Mutational analysis of a nanobody designed against YolD-like protein

The target is YolD-like protein, possibly a single domain of it, with the sequence: MAKAKVAKRPTRDEFELEELGNQLVDAKNEDSEILLTVWGRSEQVRGVIVNMDSRTRLVHVQDAEVLNKVPFMDIMRVDYPRD

The starting nanobody, numbered sequentially along the chain rather than by an antibody scheme, is: QVQLQESGGGLVQAGGSLTLSCAVSGLTFGKYTMGWFRQAPGKEREFVAAIGRLGRNTYYTDSVKGRFTISRDNAKNTVFLQMNSLKPEDTAVYYCAALRGYLRRRLYRQDEYDYWGQGTQVTVSS

Structure prediction before any mutation:
Amino acid sequence: MAKAKVAKRPTRDEFELEELGNQLVDAKNEDSEILLTVWGRSEQVRGVIVNMDSRTRLVHVQDAEVLNKVPFMDIMRVDYPRD
Amino acid sequence: QVQLQESGGGLVQAGGSLTLSCAVSGLTFGKYTMGWFRQAPGKEREFVAAIGRLGRNTYYTDSVKGRFTISRDNAKNTVFLQMNSLKPEDTAVYYCAALRGYLRRRLYRQDEYDYWGQGTQVTVSS
């Protein structure tokens, strides 16, 4: 059996996390459709941010009828769809 | 083919006003962040202002804050820069630019923008 090691979530400093938060807030304010690269998921989460819940630390991303709740700390990168 | 065409530049006395326009074609305008940069003779091109795709977020360099207003009209694929209380230090070639998506720190960097206009000269006399 091959040795498998669960990848640890990359550590980001306060500056990097603040910049991520600012990018998400700006995207929400502009109703921008985004693509999130999420730690531990093979597929990106696509949609429009409809809520950033500070109590639960979840970002709510709506894609048509599907609502994805993504922990802020699991968001590795924010991109914009090209299609 | 993407085109950004600035207009509205000219000669104005200090304390005067000008409105710059940038007409955009060849892209889905409402998906882009739009920015204005300027370049004075012998200086590097510097960030002036930027506006998000719906116009809800605006950003300005400190030296123009309170004097310049960026706006956009997505029905006409046009971004504007209203420049009031002009100073000789505002003399430069002004460029509009388009960026798909953004980070706040990326808005200030010219190398982050995908498309550029040819520029329009603004000259502010004493």
């Amino acid at each position: 059996m091959a040795k498998a090691k669960v990848a640890k979530r990359p550590t980001r400093d306060e500056f990097e996390l603040e910049e991520l938060g600012n990018q998400l807030v700006d995207a929400k304010n502009e109703d921008s459709e985004i693509l999130l690269t999420v730690w531990g998921r093979s597929e990106q989460v696509r949609g429009v941010i409809v809520n950033m819940d500070s109590r639960t630390r979840l970002v709510h991303v709506q894609d048509a009828e599907v609502l994805n709740k993504v922990p802020f700390m699991d968001i590795m990168r924010v991109d914009y769809p090209r299609d | 083919q993407v085109q950004l065409q600035e207009s509205g530049g000219g000669l104005v006395q200090a304390g005067g006003s000008l409105t710059l326009s940038c007409a955009v074609s060849g892209l889905t305008f409402g998906k882009y962040t739009m920015g204005w940069f300027r370049q004075a003779p012998g200086k590097e091109r510097e960030f002036v202002a930027a506006i998000g795709r719906l116009g809800r977020n605006t950003y300005y360099t400190d030296s123009v804050k309170g004097r310049f207003t960026i706006s956009r009209d997505n029905a006409k694929n046009t971004v504007f820069l209203q420049m009031n209380s002009l100073k000789p230090e505002d003399t430069a070639v002004y460029y509009c630019a388009a960026l798909r998506g953004y980070l706040r720190r990326r808005l200030y960097r010219q190398d982050e923008y995908d498309y550029w206009g040819q520029g329009t000269q603004v000259t502010v006399s004493s």

All structures and binding effects described here are model predictions, and experiments might show otherwise.

The first round applies G52I/Y102F/L103Y to the starting design, which serves as the reference, and predicted affinity falls sharply. In the reference, Gly52 of CDR2 only grazes target Glu30, while Tyr102 and Leu103 of CDR3 rest against Asp26 and Gln23 on the same target helix. The variant has no reliable pose. Added bulk at 52 or 103 could be responsible, but the mutations cannot be separated.

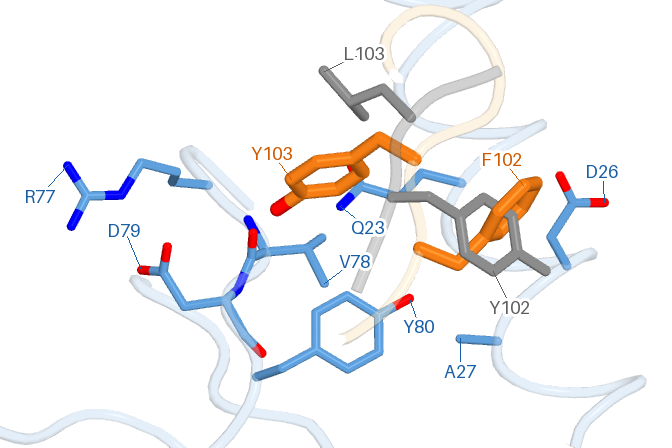
Y102F and L103Y, overlaid on the reference pose near target Gln23, Asp26 and Tyr80, with old side chains gray, new ones orange and target residues blue. Here and below, any dashes link polar atoms that lie close in one sampled model; a bond that most other predictions lack is treated as absent in the text.

In round two, G52N/Y102L is computed to be strongly unfavorable. It puts a polar side chain on the nanobody close to target Glu30 and removes the aromatic ring that lies against target Asp26. The complex cannot be modelled with confidence, so what the new residues touch is unknown.

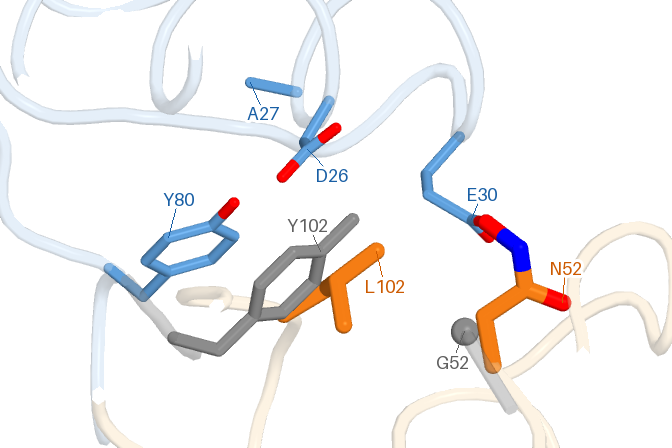
Y102L and G52N, with target Asp26, Ala27, Glu30 and Tyr80.

Round three tests L54G/Y59F/R100N, which the calculation heavily disfavors. Nanobody Leu54 normally covers target Glu30 and Asp31, Tyr59 hydrogen-bonds to Asp26, and Arg100 to the backbone of Pro81. Glycine gives up the packing surface, phenylalanine lacks the hydroxyl, and asparagine has a shorter reach. These losses may add up, though no dependable pose is available to show it.

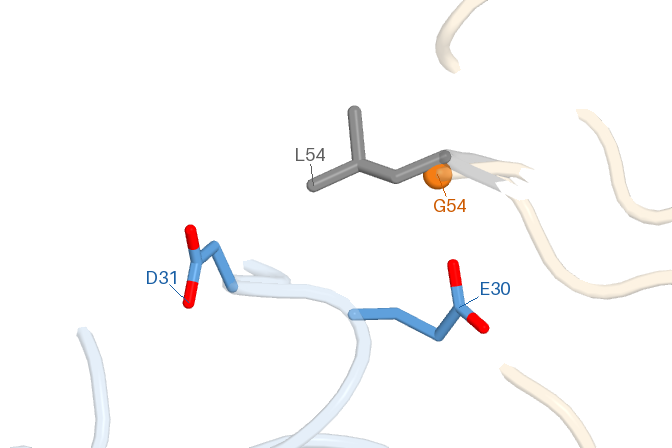
L54G, overlaid on the reference pose beside target Glu30 and Asp31.

With Y102K/R104N in round four, predicted affinity is much lower. Arg104 of CDR3 lies along target Asn22 and Asp26 and forms a salt bridge with the latter, which neutral asparagine cannot do. A lysine at nanobody position 102 might seem to replace that charge, yet the variant finds no convincing placement.

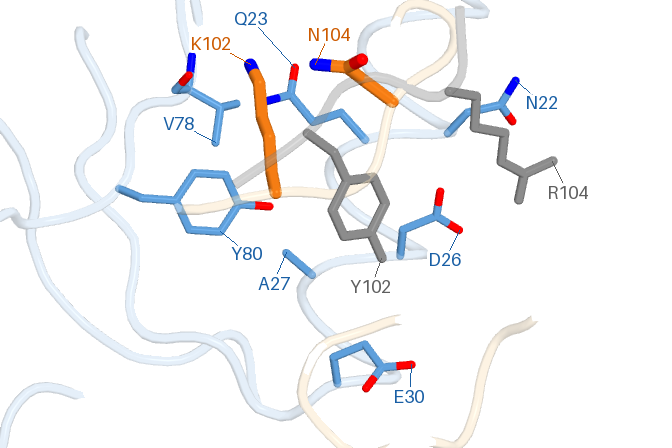
Y102K and R104N, overlaid on the reference pose near target Asn22, Asp26 and Glu30.

Round five, G52D/G55A/R104K, is predicted to destabilize the complex greatly, and its pose is uncertain. Lysine preserves the charge facing target Asp26. In CDR2, however, aspartate brings a negative charge near target Glu30, and alanine may restrict the backbone through which Gly55 hydrogen-bonds to that residue.

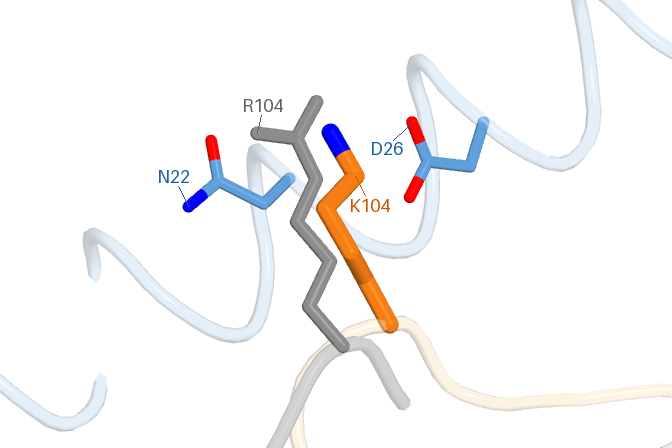
R104K, overlaid on the reference pose beside target Asn22 and Asp26.

In round six, L54K/N57K/L103T lowers predicted affinity by a wide margin. Nanobody Asn57 hydrogen-bonds to target Asn29, Glu30 and the backbone of Asp26, a close arrangement that a long lysine is unlikely to copy. The two leucines that cover target Glu30, Asp31 and Gln23 are also replaced. No trustworthy pose emerges, suggesting that positive charge alone is not enough for this acidic surface.

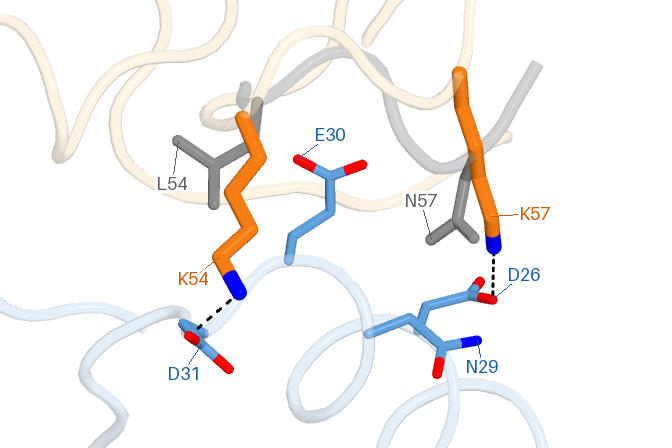
N57K and L54K, with target Asp26, Asn29, Glu30 and Asp31.

The seventh round introduces R53L/Y102A, and the calculation strongly disfavors it. The side chain of nanobody Arg53 hydrogen-bonds to target Ser32 and the backbone of Glu30 and Asp31, where the helix gives way to a loop. Leucine cannot make these bonds, and alanine offers little surface to target Asp26. The binding mode is left unresolved.

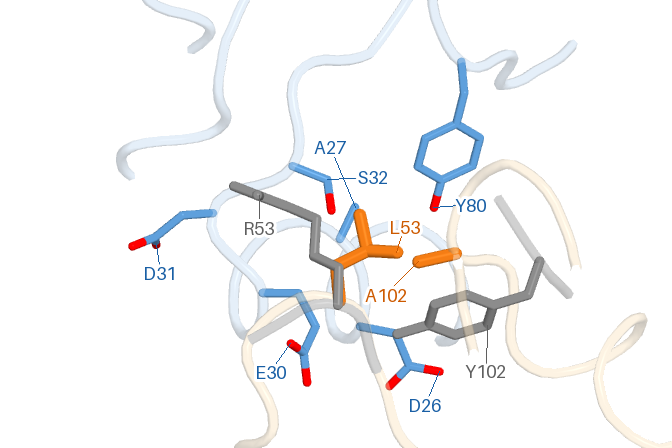
R53L and Y102A, overlaid on the reference pose near target Asp26, Glu30, Asp31 and Ser32.

Predicted affinity falls steeply with G52E/R104Y in round eight. The nanobody gains a carboxylate near target Glu30 and loses the charge that pairs with target Asp26. Both changes plausibly worsen the electrostatic match, but there is no credible pose in which to check this.

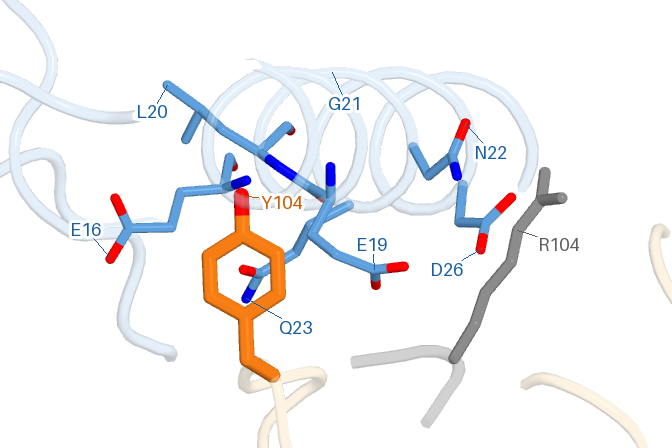
R104Y, overlaid on the reference pose near target Glu19, Asn22, Gln23 and Asp26.

Round nine combines G52N/R53H, which is computed to be highly unfavorable and gives no reliable pose. Histidine is shorter and stiffer than arginine and may not reproduce its bonds to the target from Glu30 to Ser32. The side chain added at nanobody position 52 could equally disturb CDR2.

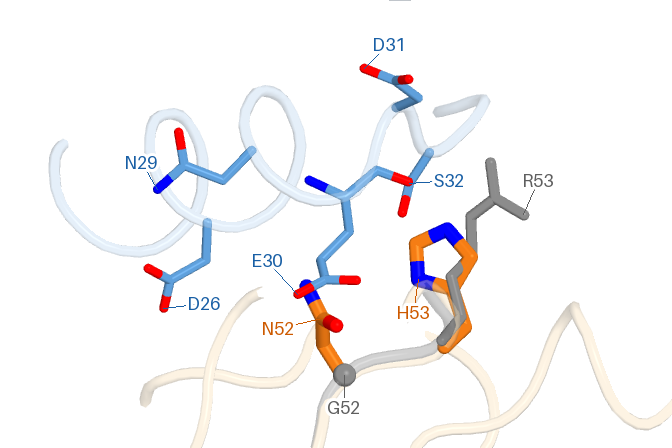
R53H and G52N, overlaid on the reference pose near target Glu30, Asp31 and Ser32.

For L54Y/Y102L, in round ten, predicted affinity is far lower. A large ring replaces the leucine lying over target Glu30 and Asp31, while a leucine replaces the ring over target Asp26. A poorer fit at either site is possible, but the variant cannot be placed with confidence.

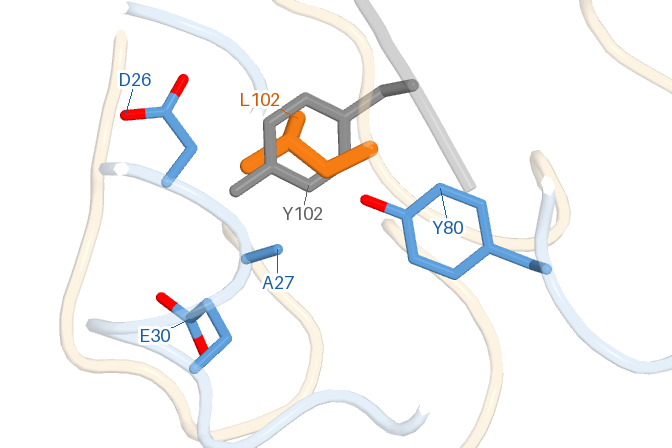
Y102L, overlaid on the reference pose near target Asp26, Glu30 and Tyr80.

In round eleven, R53N/R100I/Y102F is predicted to stabilize the complex greatly, and it becomes the reference. Nanobody Asn53 keeps the hydrogen bonds to target Glu30 and Ser32, though not arginine's packing or its bond to Asp31. Ile100 trades the hydrogen bond to target Pro81 for packing against Tyr80 and Arg82 in the C-terminal loop. Removing a positive charge near that arginine and adding nonpolar surface may both help. Phe102 now covers target Glu30 as well as Asp26, and its backbone bonds to Ser32.

Elsewhere, nanobody Lys31 gains a salt bridge with target Glu33, at the price of approaching the like-charged Arg46. Nanobody Asn57 loses its bond to the backbone of target Asp26, and Arg104 leaves target Asn22. No single mutation can be credited with the gain.

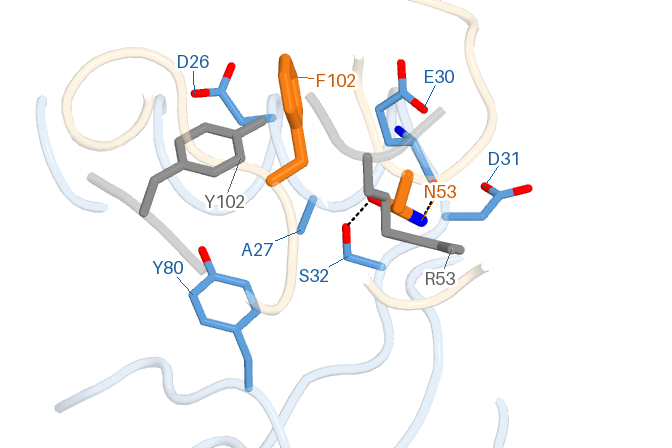
R53N and Y102F, with target Asp26, Glu30, Asp31, Ser32 and Tyr80.

Round twelve adds T28Y/I100W, and predicted affinity falls markedly. Thr28 in CDR1 hydrogen-bonds to target Asp83, whereas tyrosine makes no lasting contact. Trp100 still touches target Arg82 but swaps packing on Tyr80 for a bond to its backbone. Although nanobody Asn57 and Leu103 gain contacts, the Lys31 salt bridge and the bond from Asn53 to target Ser32 disappear. The larger rings may be shifting the whole nanobody.

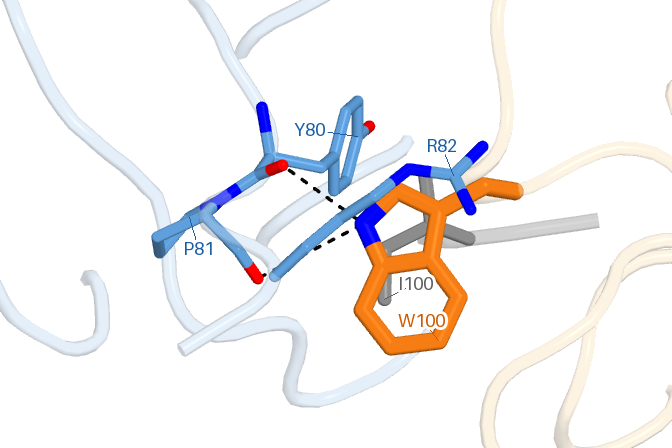
I100W, with target Tyr80, Pro81 and Arg82.

N53L/F102A, in round thirteen, is disfavored by the calculation. Nanobody Leu53 lies against target Glu30 and Ser32 without asparagine's side-chain hydrogen bonds. Ala102 still touches target Asp26 and Glu30 but loses the backbone bond to Ser32. Nanobody Gly55 and Arg56 also lose their backbone bonds to Glu30, so a loosened CDR2 may outweigh the new packing that CDR3 finds on target Tyr80 and Asn22.

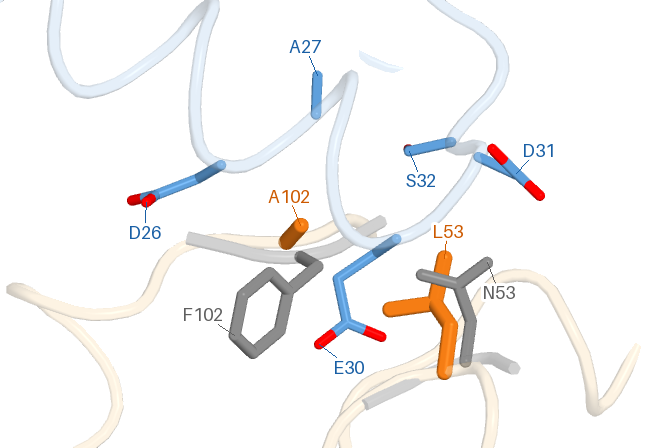
F102A and N53L, with target Asp26, Glu30, Asp31 and Ser32.

In round fourteen, T28I/N53D/F102L is computed to be very unfavorable. Nanobody Ile28 lacks threonine's hydroxyl and hardly reaches target Asp83. Asp53 keeps the bond to target Ser32 but sits near Glu30, where repulsion is likely. Leu102 still covers target Asp26 and Glu30, its backbone now bonding to Tyr80, while nanobody Leu103 and Arg104 lose contacts with Asp26. As in round twelve, replacing Thr28 accompanies a large predicted loss, though neither round isolates it.

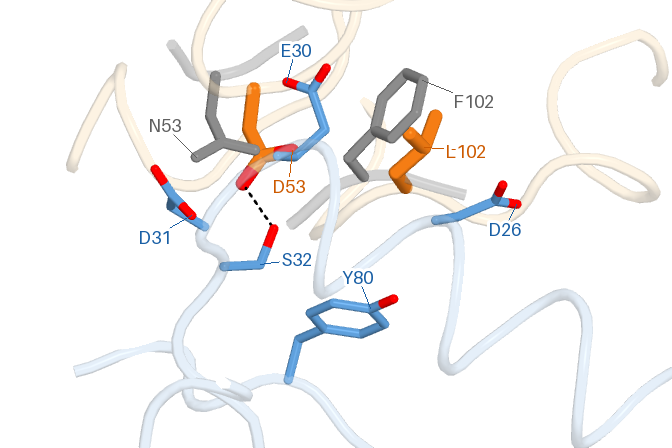
F102L and N53D, with target Asp26, Glu30, Ser32 and Tyr80.

Predicted affinity rises with L103R/R105K in round fifteen, and the variant is carried forward as the reference. Nanobody Leu103 only packed against target Gln23 and Asp26. Arginine keeps the Gln23 contact, reaches Tyr80 and forms salt bridges with Glu19 and Asp26, two acids on one face of the helix. Lys105 preserves the packing and salt bridge that arginine had with target Glu19. The new contacts point to position 103, although the pair is tested only together.

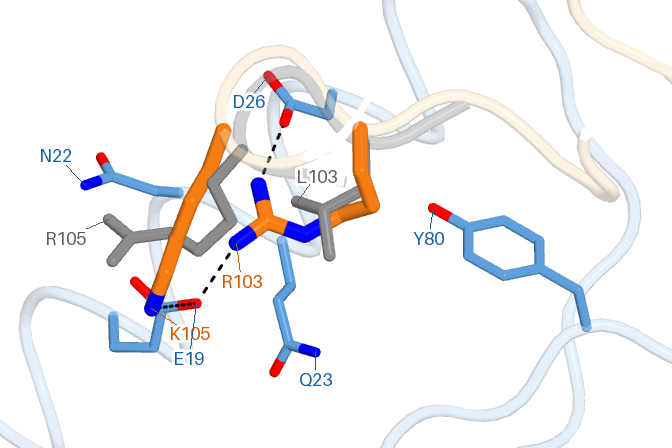
L103R and R105K, with target Glu19, Gln23, Asp26 and Tyr80.

Round sixteen, G52R/F102Y, is predicted to destabilize the complex severely and yields no dependable pose. In the current reference, Phe102 covers target Asp26 and Glu30 and its backbone bonds to Tyr80. Tyrosine was accommodated there in the starting design, so suspicion falls more on position 52. Nonpolar, polar, acidic and basic replacements of Gly52 have all accompanied an uncertain pose, always alongside other mutations. This suggests that the site next to target Glu30 has little room, or that CDR2 needs glycine's flexibility.

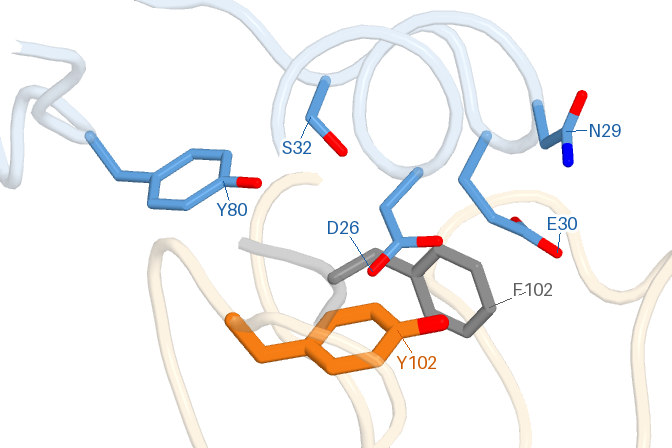
F102Y, overlaid on the reference pose near target Asp26, Glu30, Ser32 and Tyr80.

With Y32H/R103Q/R104K in round seventeen, predicted affinity is essentially unchanged, and the reference stands. Nanobody Tyr32 only brushes target Arg82, and histidine makes no stable contact. Lys104 reproduces arginine's interactions with target Asp26. Gln103 keeps only the packing on target Gln23, and the bonds from nanobody Thr28 to target Asp83 and from Phe102 to target Tyr80 are lost. The contacts do not explain why this costs so little, and they caution against treating the Arg103 salt bridges as essential.

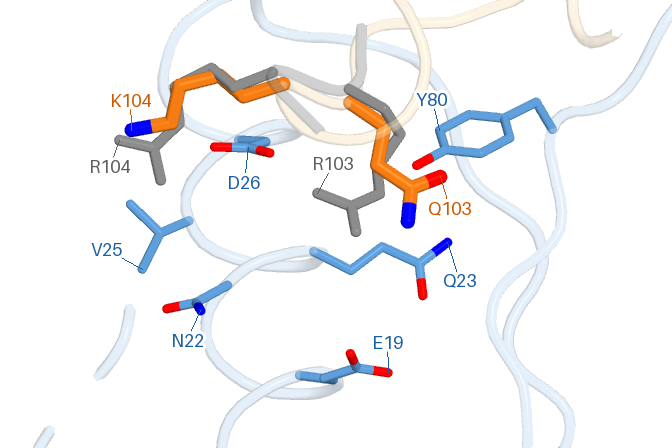
R103Q and R104K, with target Glu19, Gln23, Asp26 and Tyr80.

In round eighteen, N57F/F102W/R103Q gives lower predicted affinity. Nanobody Phe57 lies against target Asn29 and Glu30 and keeps the backbone bond to Glu30, but cannot make asparagine's side-chain bond. Trp102 still covers target Asp26 and Glu30, its backbone bond moving from Tyr80 to Ser32. Gln103 touches target Tyr80 and forms no salt bridge. Since glutamine was tolerated in the previous combination, the aromatic substitutions are the likelier cause.

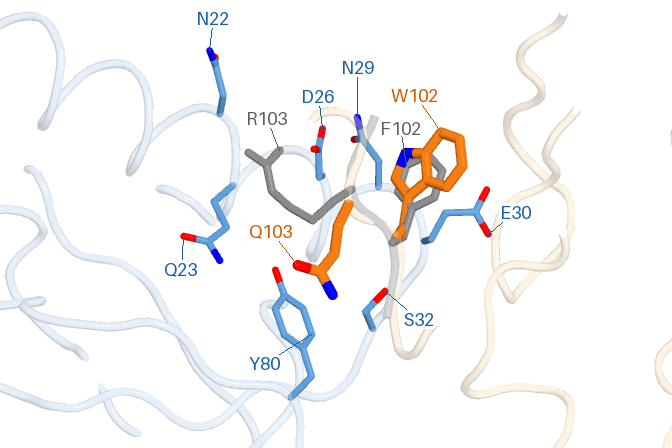
F102W and R103Q, with target Gln23, Asp26, Glu30, Ser32 and Tyr80.

The best design overall is that of round fifteen, which carries R53N/R100I/Y102F/L103R/R105K and has a confidently modelled interface and much higher predicted affinity than the start. Its sequence is: QVQLQESGGGLVQAGGSLTLSCAVSGLTFGKYTMGWFRQAPGKEREFVAAIGNLGRNTYYTDSVKGRFTISRDNAKNTVFLQMNSLKPEDTAVYYCAALIGFRRKRLYRQDEYDYWGQGTQVTVSS

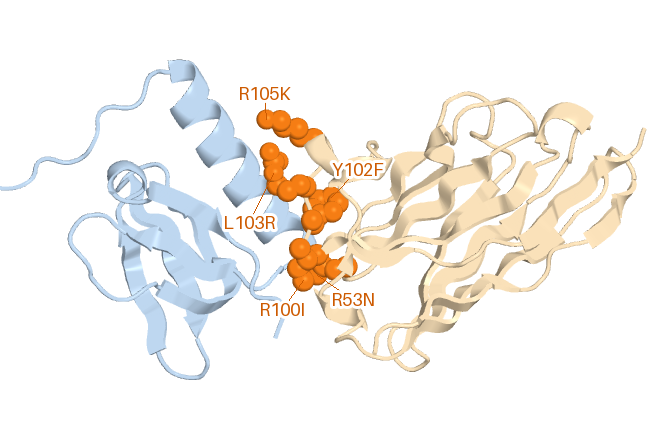
The whole final complex, with the target pale blue, the nanobody pale orange and the side chains that differ from the start as orange spheres.

Against this target, the predictions favor a CDR2 whose backbone, from 53 to 57, hydrogen-bonds to Glu30 at the end of the helix. The preferred loop keeps glycine at 52 and 55, leucine at 54, neutral polar asparagines at 53 and 57, and Arg56 paired with target Asp31. In CDR3, they favor phenylalanine at 102 over target Asp26 and Glu30, and a medium-sized nonpolar residue at 100 against target Tyr80 and Arg82. Basic residues at 103 to 105 meet target Glu19 and Asp26, with arginine or lysine apparently acceptable at 104 and 105 and the charge at 103 possibly dispensable. At the edges, nanobody Thr28, Lys31 and Asp114 pair with target Asp83, Glu33 and Arg82, respectively.

The calculation disfavors designs with any tested side chain at 52, an acid near target Glu30, a neutral residue at 104, tryptophan at 100, or hydrophobic replacements for the hydrogen-bonding residues at 28, 53 and 57. Because every variant carries several mutations, each of these preferences is an inference from combinations.